Side-chain replacements in a minibinder against an autophagy-related protein

The target was an autophagy-related protein from a viral metagenome, or possibly one domain of it.

Target sequence: MASIPTGNYRKNVPFDERKLKASLILKQHSDRIPVVVECSEQLQSMHPLKKNKFIVPFELTLAQFIFVIRKHMKLDPSYAIFIFINNKLHPTTAIMGDLYAGQKDEDGFMYLDVFQESTFGTKMNLNK

Starting minibinder, 81 residues: QSPSIINMEDYKMTEKEFREFLKEAAELIKEEKELAKKGKKGAKRRKEVRRQIRAALEILKEDAKNNPEKRRLLKEFLAAQ

Predicted starting complex, target first:
Amino acid sequence: MASIPTGNYRKNVPFDERKLKASLILKQHSDRIPVVVECSEQLQSMHPLKKNKFIVPFELTLAQFIFVIRKHMKLDPSYAIFIFINNKLHPTTAIMGDLYAGQKDEDGFMYLDVFQESTFGTKMNLNK
Amino acid sequence: QSPSIINMEDYKMTEKEFREFLKEAAELIKEEKELAKKGKKGAKRRKEVRRQIRAALEILKEDAKNNPEKRRLLKEFLAAQ
């Protein structure tokens, strides 16, 4: 848990409620998958993602989904973010539906953990 | 990027979907009552069904939050149970 961003959905919503919600989404949107984006505490405080739960087309690439996340967070193009699913990096060419099939949680959501690469300025200023 | 990505926070059930989900909640409540008749033999499943009922009601309540017609439907549903 120490390497996971602030995970409000899994922490604050009971498993049975999450599972039922995911099943409803899959029933109502057969061509989409349910995704939760969990940003690190630092990233969320600097660039908040207020609406962090998505119903995503199966055929979307991870790269295309990252572009959407970056727009919602209003990130400058020079900002690097890293996306982990089950503590692993995945190719940005991967299809979201394929990732879902292999990486979904037991509750039926796929969780993306997002970390911001701190600028060298913040760390180097403290150490210089 | 295609505008077909939906924020789950903005998605609301149609009235038809809401009514169908109410029927599913009613089936869970019916199951809970039947399991109560089985006493200890049904106790484990009854506890699971109770969690599922709570989950369903929370989903219904949130979906209905800013919709007066859905709130009325949910109130009538609960009164009938």

The target's site included a strand bearing Lys53, Phe54 and Ile55, with Arg32 and Lys51 nearby, a helical surface running from Asp16 to Gln28, and the hydrophobic residues Leu60, Phe65, Val68 and Phe109. The binder laid its N-terminal loop along the strand and set two helices against the helical surface.

Each trial altered the best design so far, called the parent. All structures and outcomes were computed predictions about the interface, not measurements.

In trial 1, N7D weakened predicted binding. Binder Asn7 had rested against target Lys51 and Phe54. Aspartate formed a salt bridge with Lys51 but left Phe54, and binder Glu9 lost its hydrogen bonds to the target backbone. The new charge pair apparently did not repay those losses.

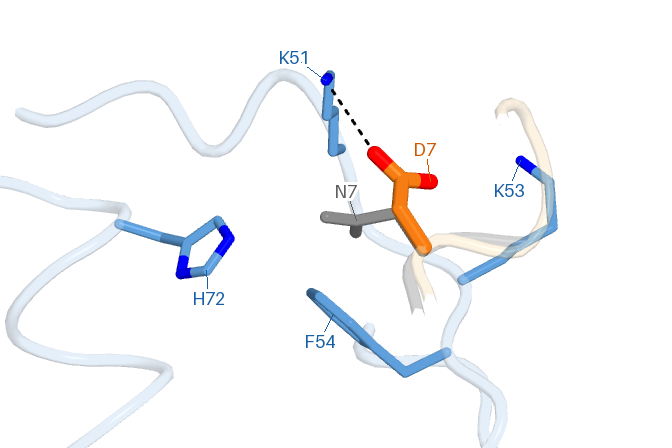
N7D near Lys51 and Phe54, with the old side chain in gray, the new one in orange and target residues in blue. In every panel, a dashed line is a polar contact in that particular model; some don't hold up in repeat predictions, and the text doesn't count them.

Trial 2, I6S/E9Y, ranked far lower. In the parent, Ile6 lay against target Arg32 and Ile55, and Glu9 paired with target Lys53. The variant could not be placed reliably, so its contacts were unknown. Losing either the hydrophobic side chain or the charge could have mattered.

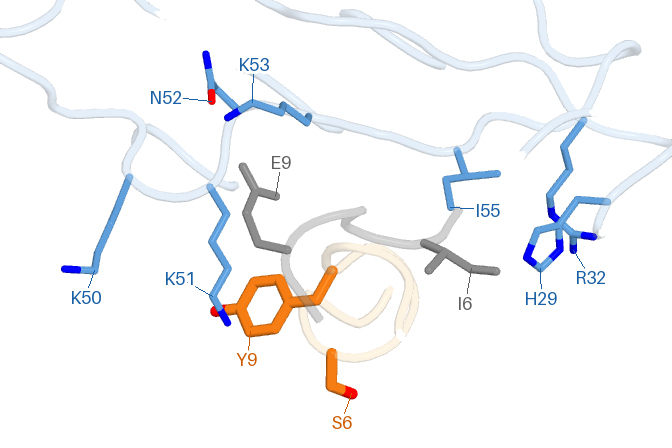
I6S/E9Y laid onto the parent's pose, near target Arg32, Lys53 and Ile55.

The L60F replacement in trial 3 was predicted to be neutral. Neither leucine nor phenylalanine at this position in the binder's second helix made steady contact with the target, and the parent was retained.

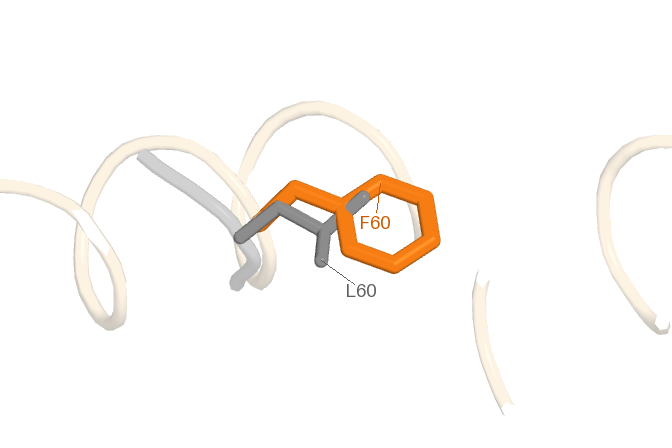
L60F in the binder, with no target residue close enough to draw.

Trial 4 introduced M8F/E9D, and predicted binding was far weaker. Binder Met8 had nestled among target Lys21, Ile25, Lys53, Ile55 and Phe109. Phenylalanine gave up Lys21 and reached target Val36 and Phe54, while the shorter Asp9 kept the salt bridge to Lys53 but lost target Lys51. A rigid ring may have fitted less well than flexible methionine, although the two replacements were not separated.

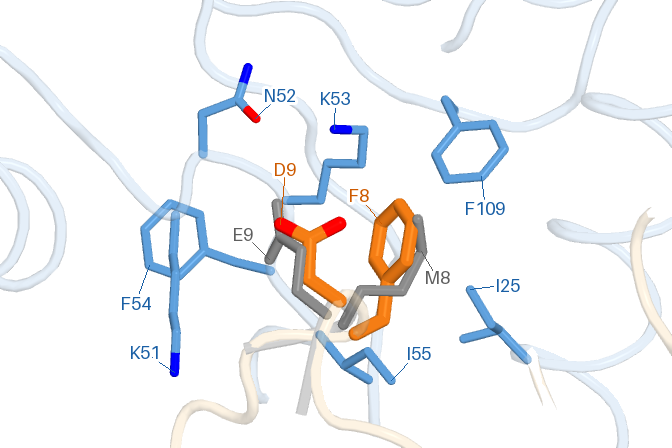
M8F/E9D beside target Ile25, Lys51, Lys53 and Phe109.

E9Q, in trial 5, ranked lower. Glutamine resembles glutamate in size but carries no charge. It stayed against target Lys51, yet lost the salt bridge to Lys53 and the hydrogen bonds to the backbone of target Asn52 and Lys53. This suggested that the lysine-rich stretch preferred an acidic partner at binder position 9.

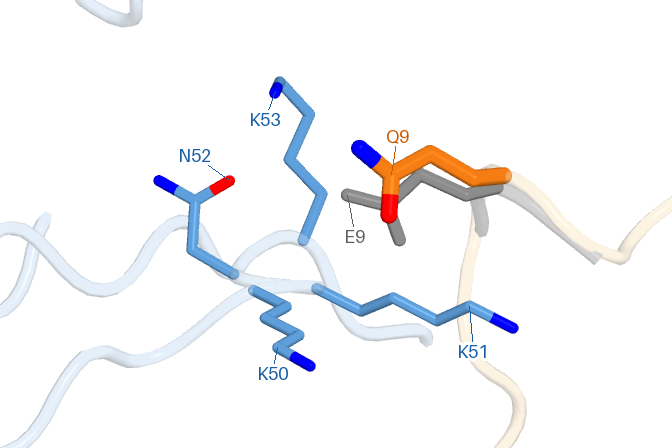
E9Q beside target Lys51, Asn52 and Lys53.

The I6V/Q52S variant of trial 6 was expected to be a weaker binder. Its Val6 preserved the backbone hydrogen bond with target Ile55 but no longer packed against that residue or Arg32. Binder Ser52 only grazed target Leu20, where glutamine had made no lasting contact. Reduced packing at position 6 was a plausible cause, though serine also tends to destabilize helices.

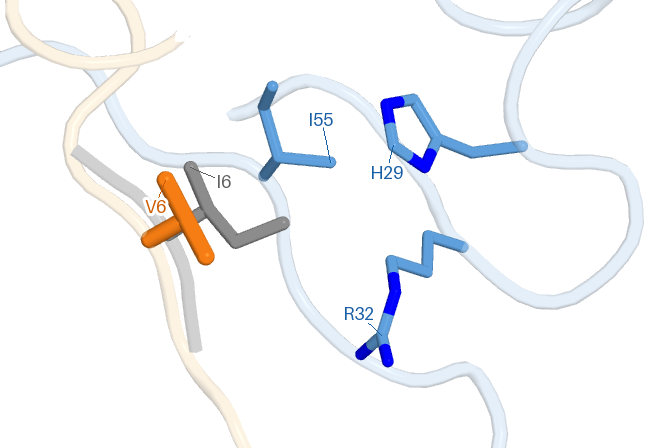
I6V near target His29, Arg32 and Ile55.

In trial 7, I59W was predicted to be strongly deleterious. Binder Ile59 had fitted against Glu17, Leu20, Lys21 and Leu24 on the target helix. Tryptophan retained only Lys21 and Leu24, and binder Met8, Tyr11 and Ala55 also lost contacts. The large ring probably kept the helices from seating closely.

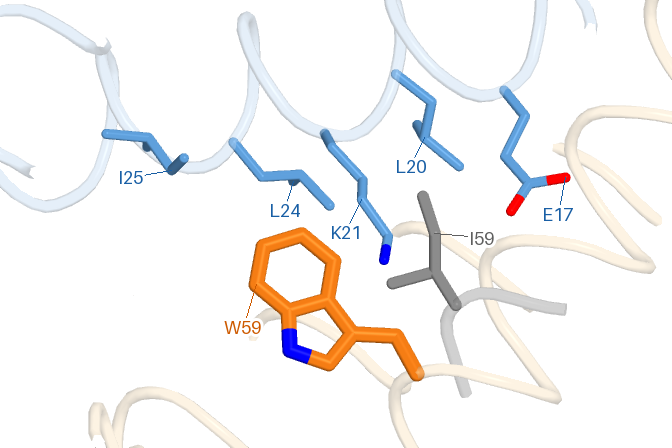
I59W facing target Glu17, Leu20, Lys21 and Leu24.

Trial 8, E58R, ranked higher. Binder Glu58 had sat against target Glu17, placing like charges together. Arginine kept that contact and added a salt bridge, which likely turned repulsion into attraction, although binder Tyr11 lost touch with target Gln28. E58R was carried forward in the new parent.

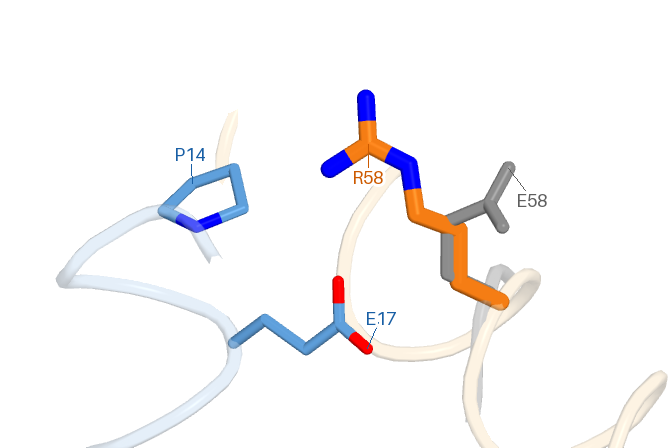
E58R near target Pro14 and Glu17.

With R71K in trial 9, predicted binding was essentially unchanged. This replacement in the binder's third helix conserved the positive charge, and neither side chain consistently reached the target. It was not kept.

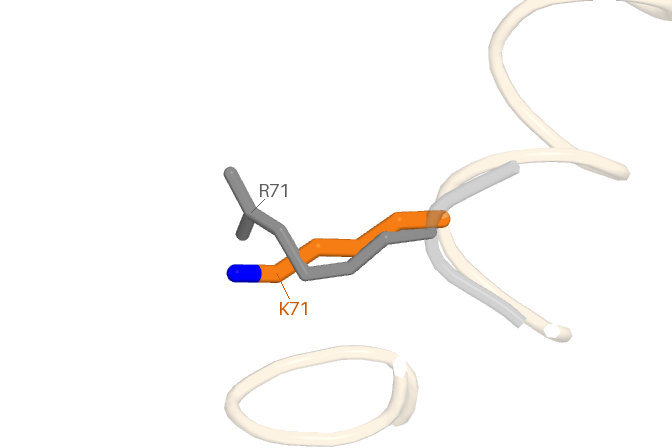
R71K in the binder, with no target residue within drawing range.

Trial 10 combined I5L/I6L and ranked far lower. Binder Ile5 had contacted target Phe54, Leu60, Phe65 and Val68, and leucine lost Leu60. At position 6, packing shifted from target Ile55 to Arg32, and binder Met8 also left Ile55. Isoleucine branches nearer the backbone than leucine and favors extended chains, so shape may have mattered at either position or both.

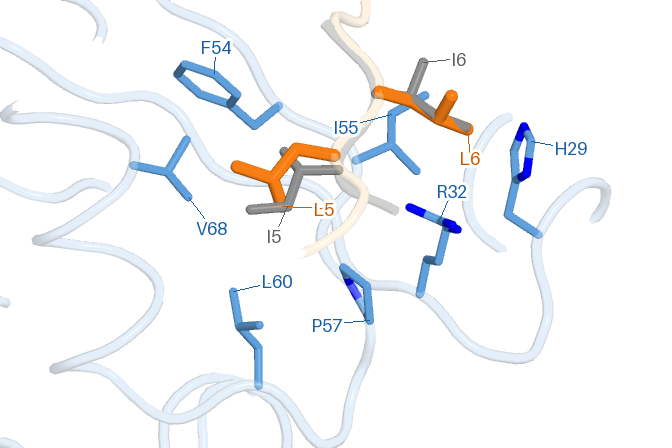
I5L/I6L among target Arg32, Phe54, Ile55 and Leu60.

In trial 11, S4G/Y11F made predicted binding stronger. Binder Tyr11 had touched target His29 and Ile55, whereas phenylalanine also reached Leu24, Ile25 and Gln28. Gly4 kept serine's backbone hydrogen bond to target Arg32. Binder Lys12 and Glu17 gained hydrogen bonds to target Gln28, though some contacts at binder positions 7 to 9 disappeared. Removing the hydroxyl may have let the ring settle into hydrophobic surroundings, but glycine's flexibility could also have contributed. Both replacements joined E58R in the parent.

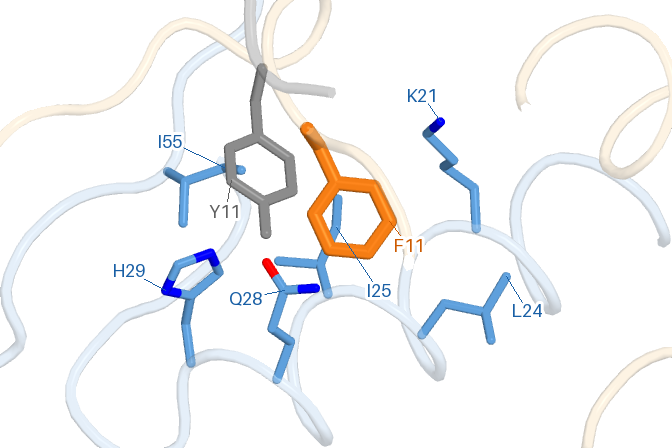
Y11F among target Leu24, Ile25, Gln28, His29 and Ile55.

Trial 12 made E9Y alone, and predicted binding was much weaker. In this parent, Glu9 formed a salt bridge with target Lys51. Tyrosine lay against target Lys51 and Lys53 and hydrogen bonded to Asn52 and Lys53, but could not supply the charge pair. Binder Lys12 also lost its bond to target Gln28. As with E9Q, a neutral side chain seemed a poor substitute for the acid.

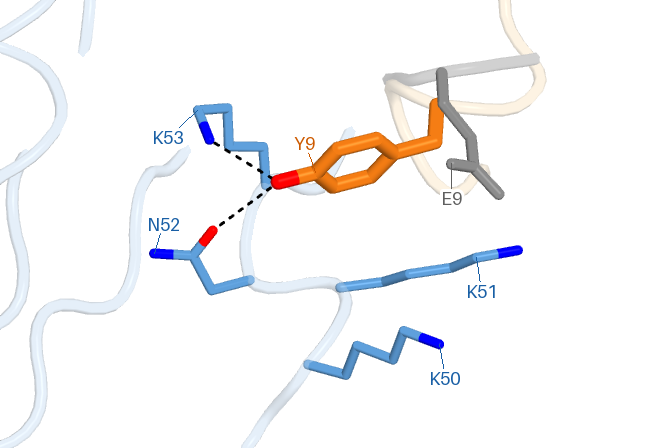
E9Y beside target Lys51, Asn52 and Lys53.

I5F/M8Y, in trial 13, ranked far lower. The parent's Ile5 occupied the hydrophobic patch around target Phe54, and its Met8 lay among target Tyr9, Lys21, Ile25, Lys53 and Phe109. No dependable arrangement emerged for the variant, so crowding by either aromatic ring remained a conjecture.

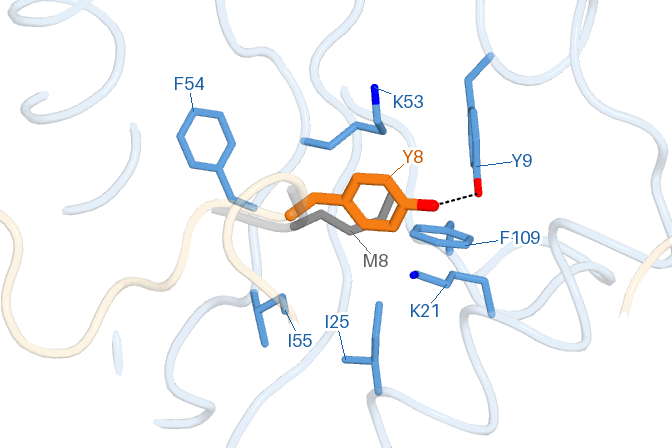
M8Y near target Tyr9, Ile25 and Phe109.

The A56V variant of trial 14 was expected to be a much weaker binder. Both alanine and valine only brushed target Leu20, so the contacts did not explain the result. Valine's greater bulk or lower helix propensity might have disturbed the binder's second helix.

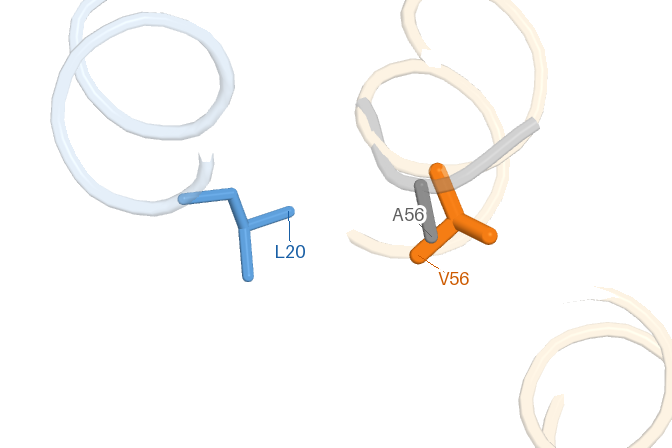
A56V beside target Leu20.

Trial 15, T14F/E24K, was predicted to be deleterious. Binder Thr14 had scarcely met target Gln28, while Phe14 packed against it and made a backbone hydrogen bond to it. Binder Lys24 lost glutamate's marginal contact with target Lys27, which instead paired with binder Glu17 and Glu20, and that Glu17 gave up its bond to Gln28. A positive charge near Lys27 may have been unfavorable, but neither replacement was tested alone.

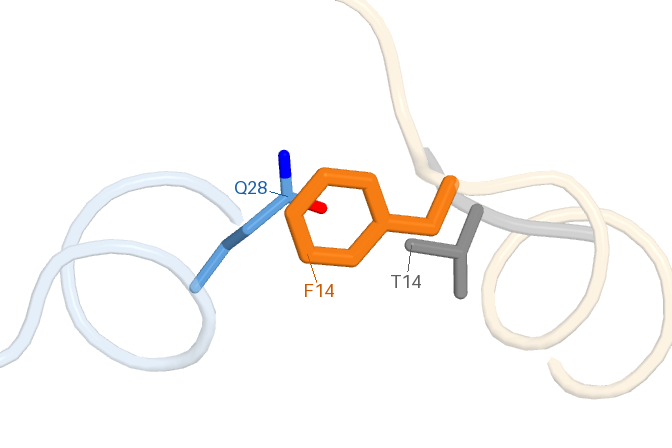
T14F beside target Gln28.

In trial 16, F11W/E24A ranked lower. Compared with Phe11, tryptophan gained target Lys21 and hydrogen bonds to Gln28 and His29, but stopped packing against target Leu24 and His29. Binder Ala24 lost the faint contact with target Lys27, and binder Lys12 lost its bond to Gln28. Either replacement could have been responsible, and the new hydrogen bonds evidently did not compensate.

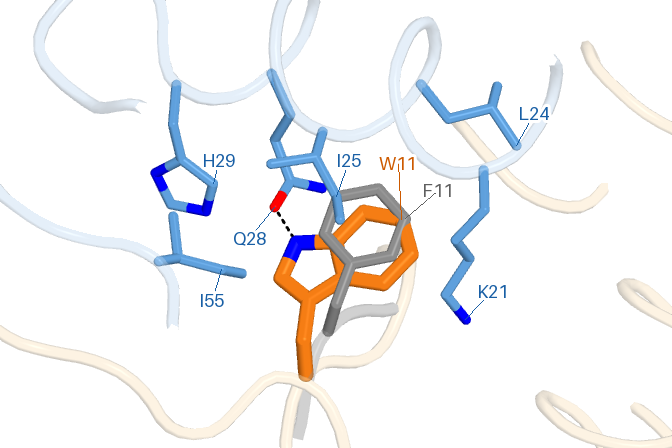
F11W among target Lys21, Leu24, Gln28 and His29.

Trial 17 made I5F alone, and predicted binding was far weaker. Phenylalanine kept isoleucine's contacts with target Phe54, Leu60, Phe65 and Val68 and added Pro57. Elsewhere, binder Glu9 lost its packing against target Lys51, and binder Glu17 its bond to target Gln28. The ring touched more residues, but accommodating it may have displaced the loop.

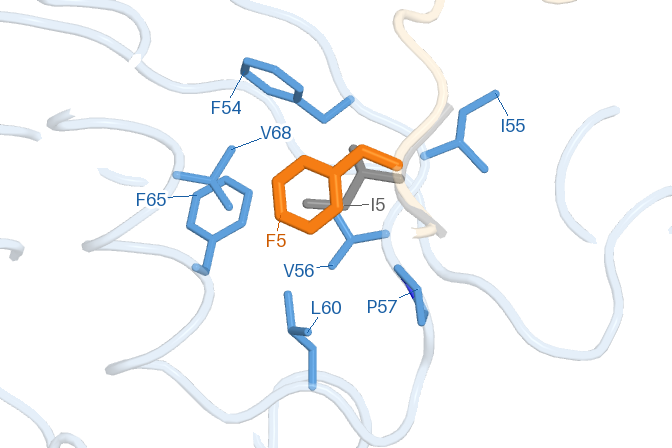
I5F among target Phe54, Pro57, Leu60, Phe65 and Val68.

The best design was therefore that of trial 11, which carried S4G/Y11F/E58R and ranked far higher than the start.

Final sequence: QSPGIINMEDFKMTEKEFREFLKEAAELIKEEKELAKKGKKGAKRRKEVRRQIRAALRILKEDAKNNPEKRRLLKEFLAAQ

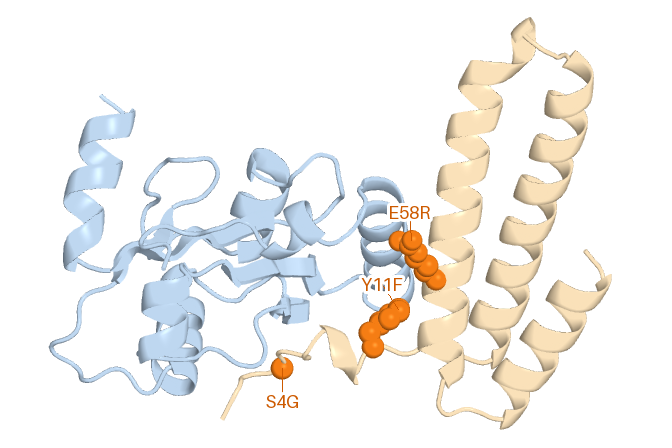
The final complex, with the target in pale blue, the binder in pale orange and the side chains that differ from the start as orange spheres.

Overall, the predictions favored an extended binder loop whose backbone bonded to target Lys53 and Ile55, with isoleucine at positions 5 and 6 and methionine at 8, although the evidence for 6 and 8 came only from paired replacements. They favored asparagine over aspartate at 7, glutamate at 9 beside the target's lysines, and phenylalanine at 11 together with glycine at 4. On the binder's second helix, they preferred a small alanine at 56, a positive arginine at 58 opposite target Glu17, and a compact hydrophobic isoleucine at 59. The changes they argued against most clearly were aromatic bulk at 5 or 59, valine at 56 and loss of the negative charge at 9.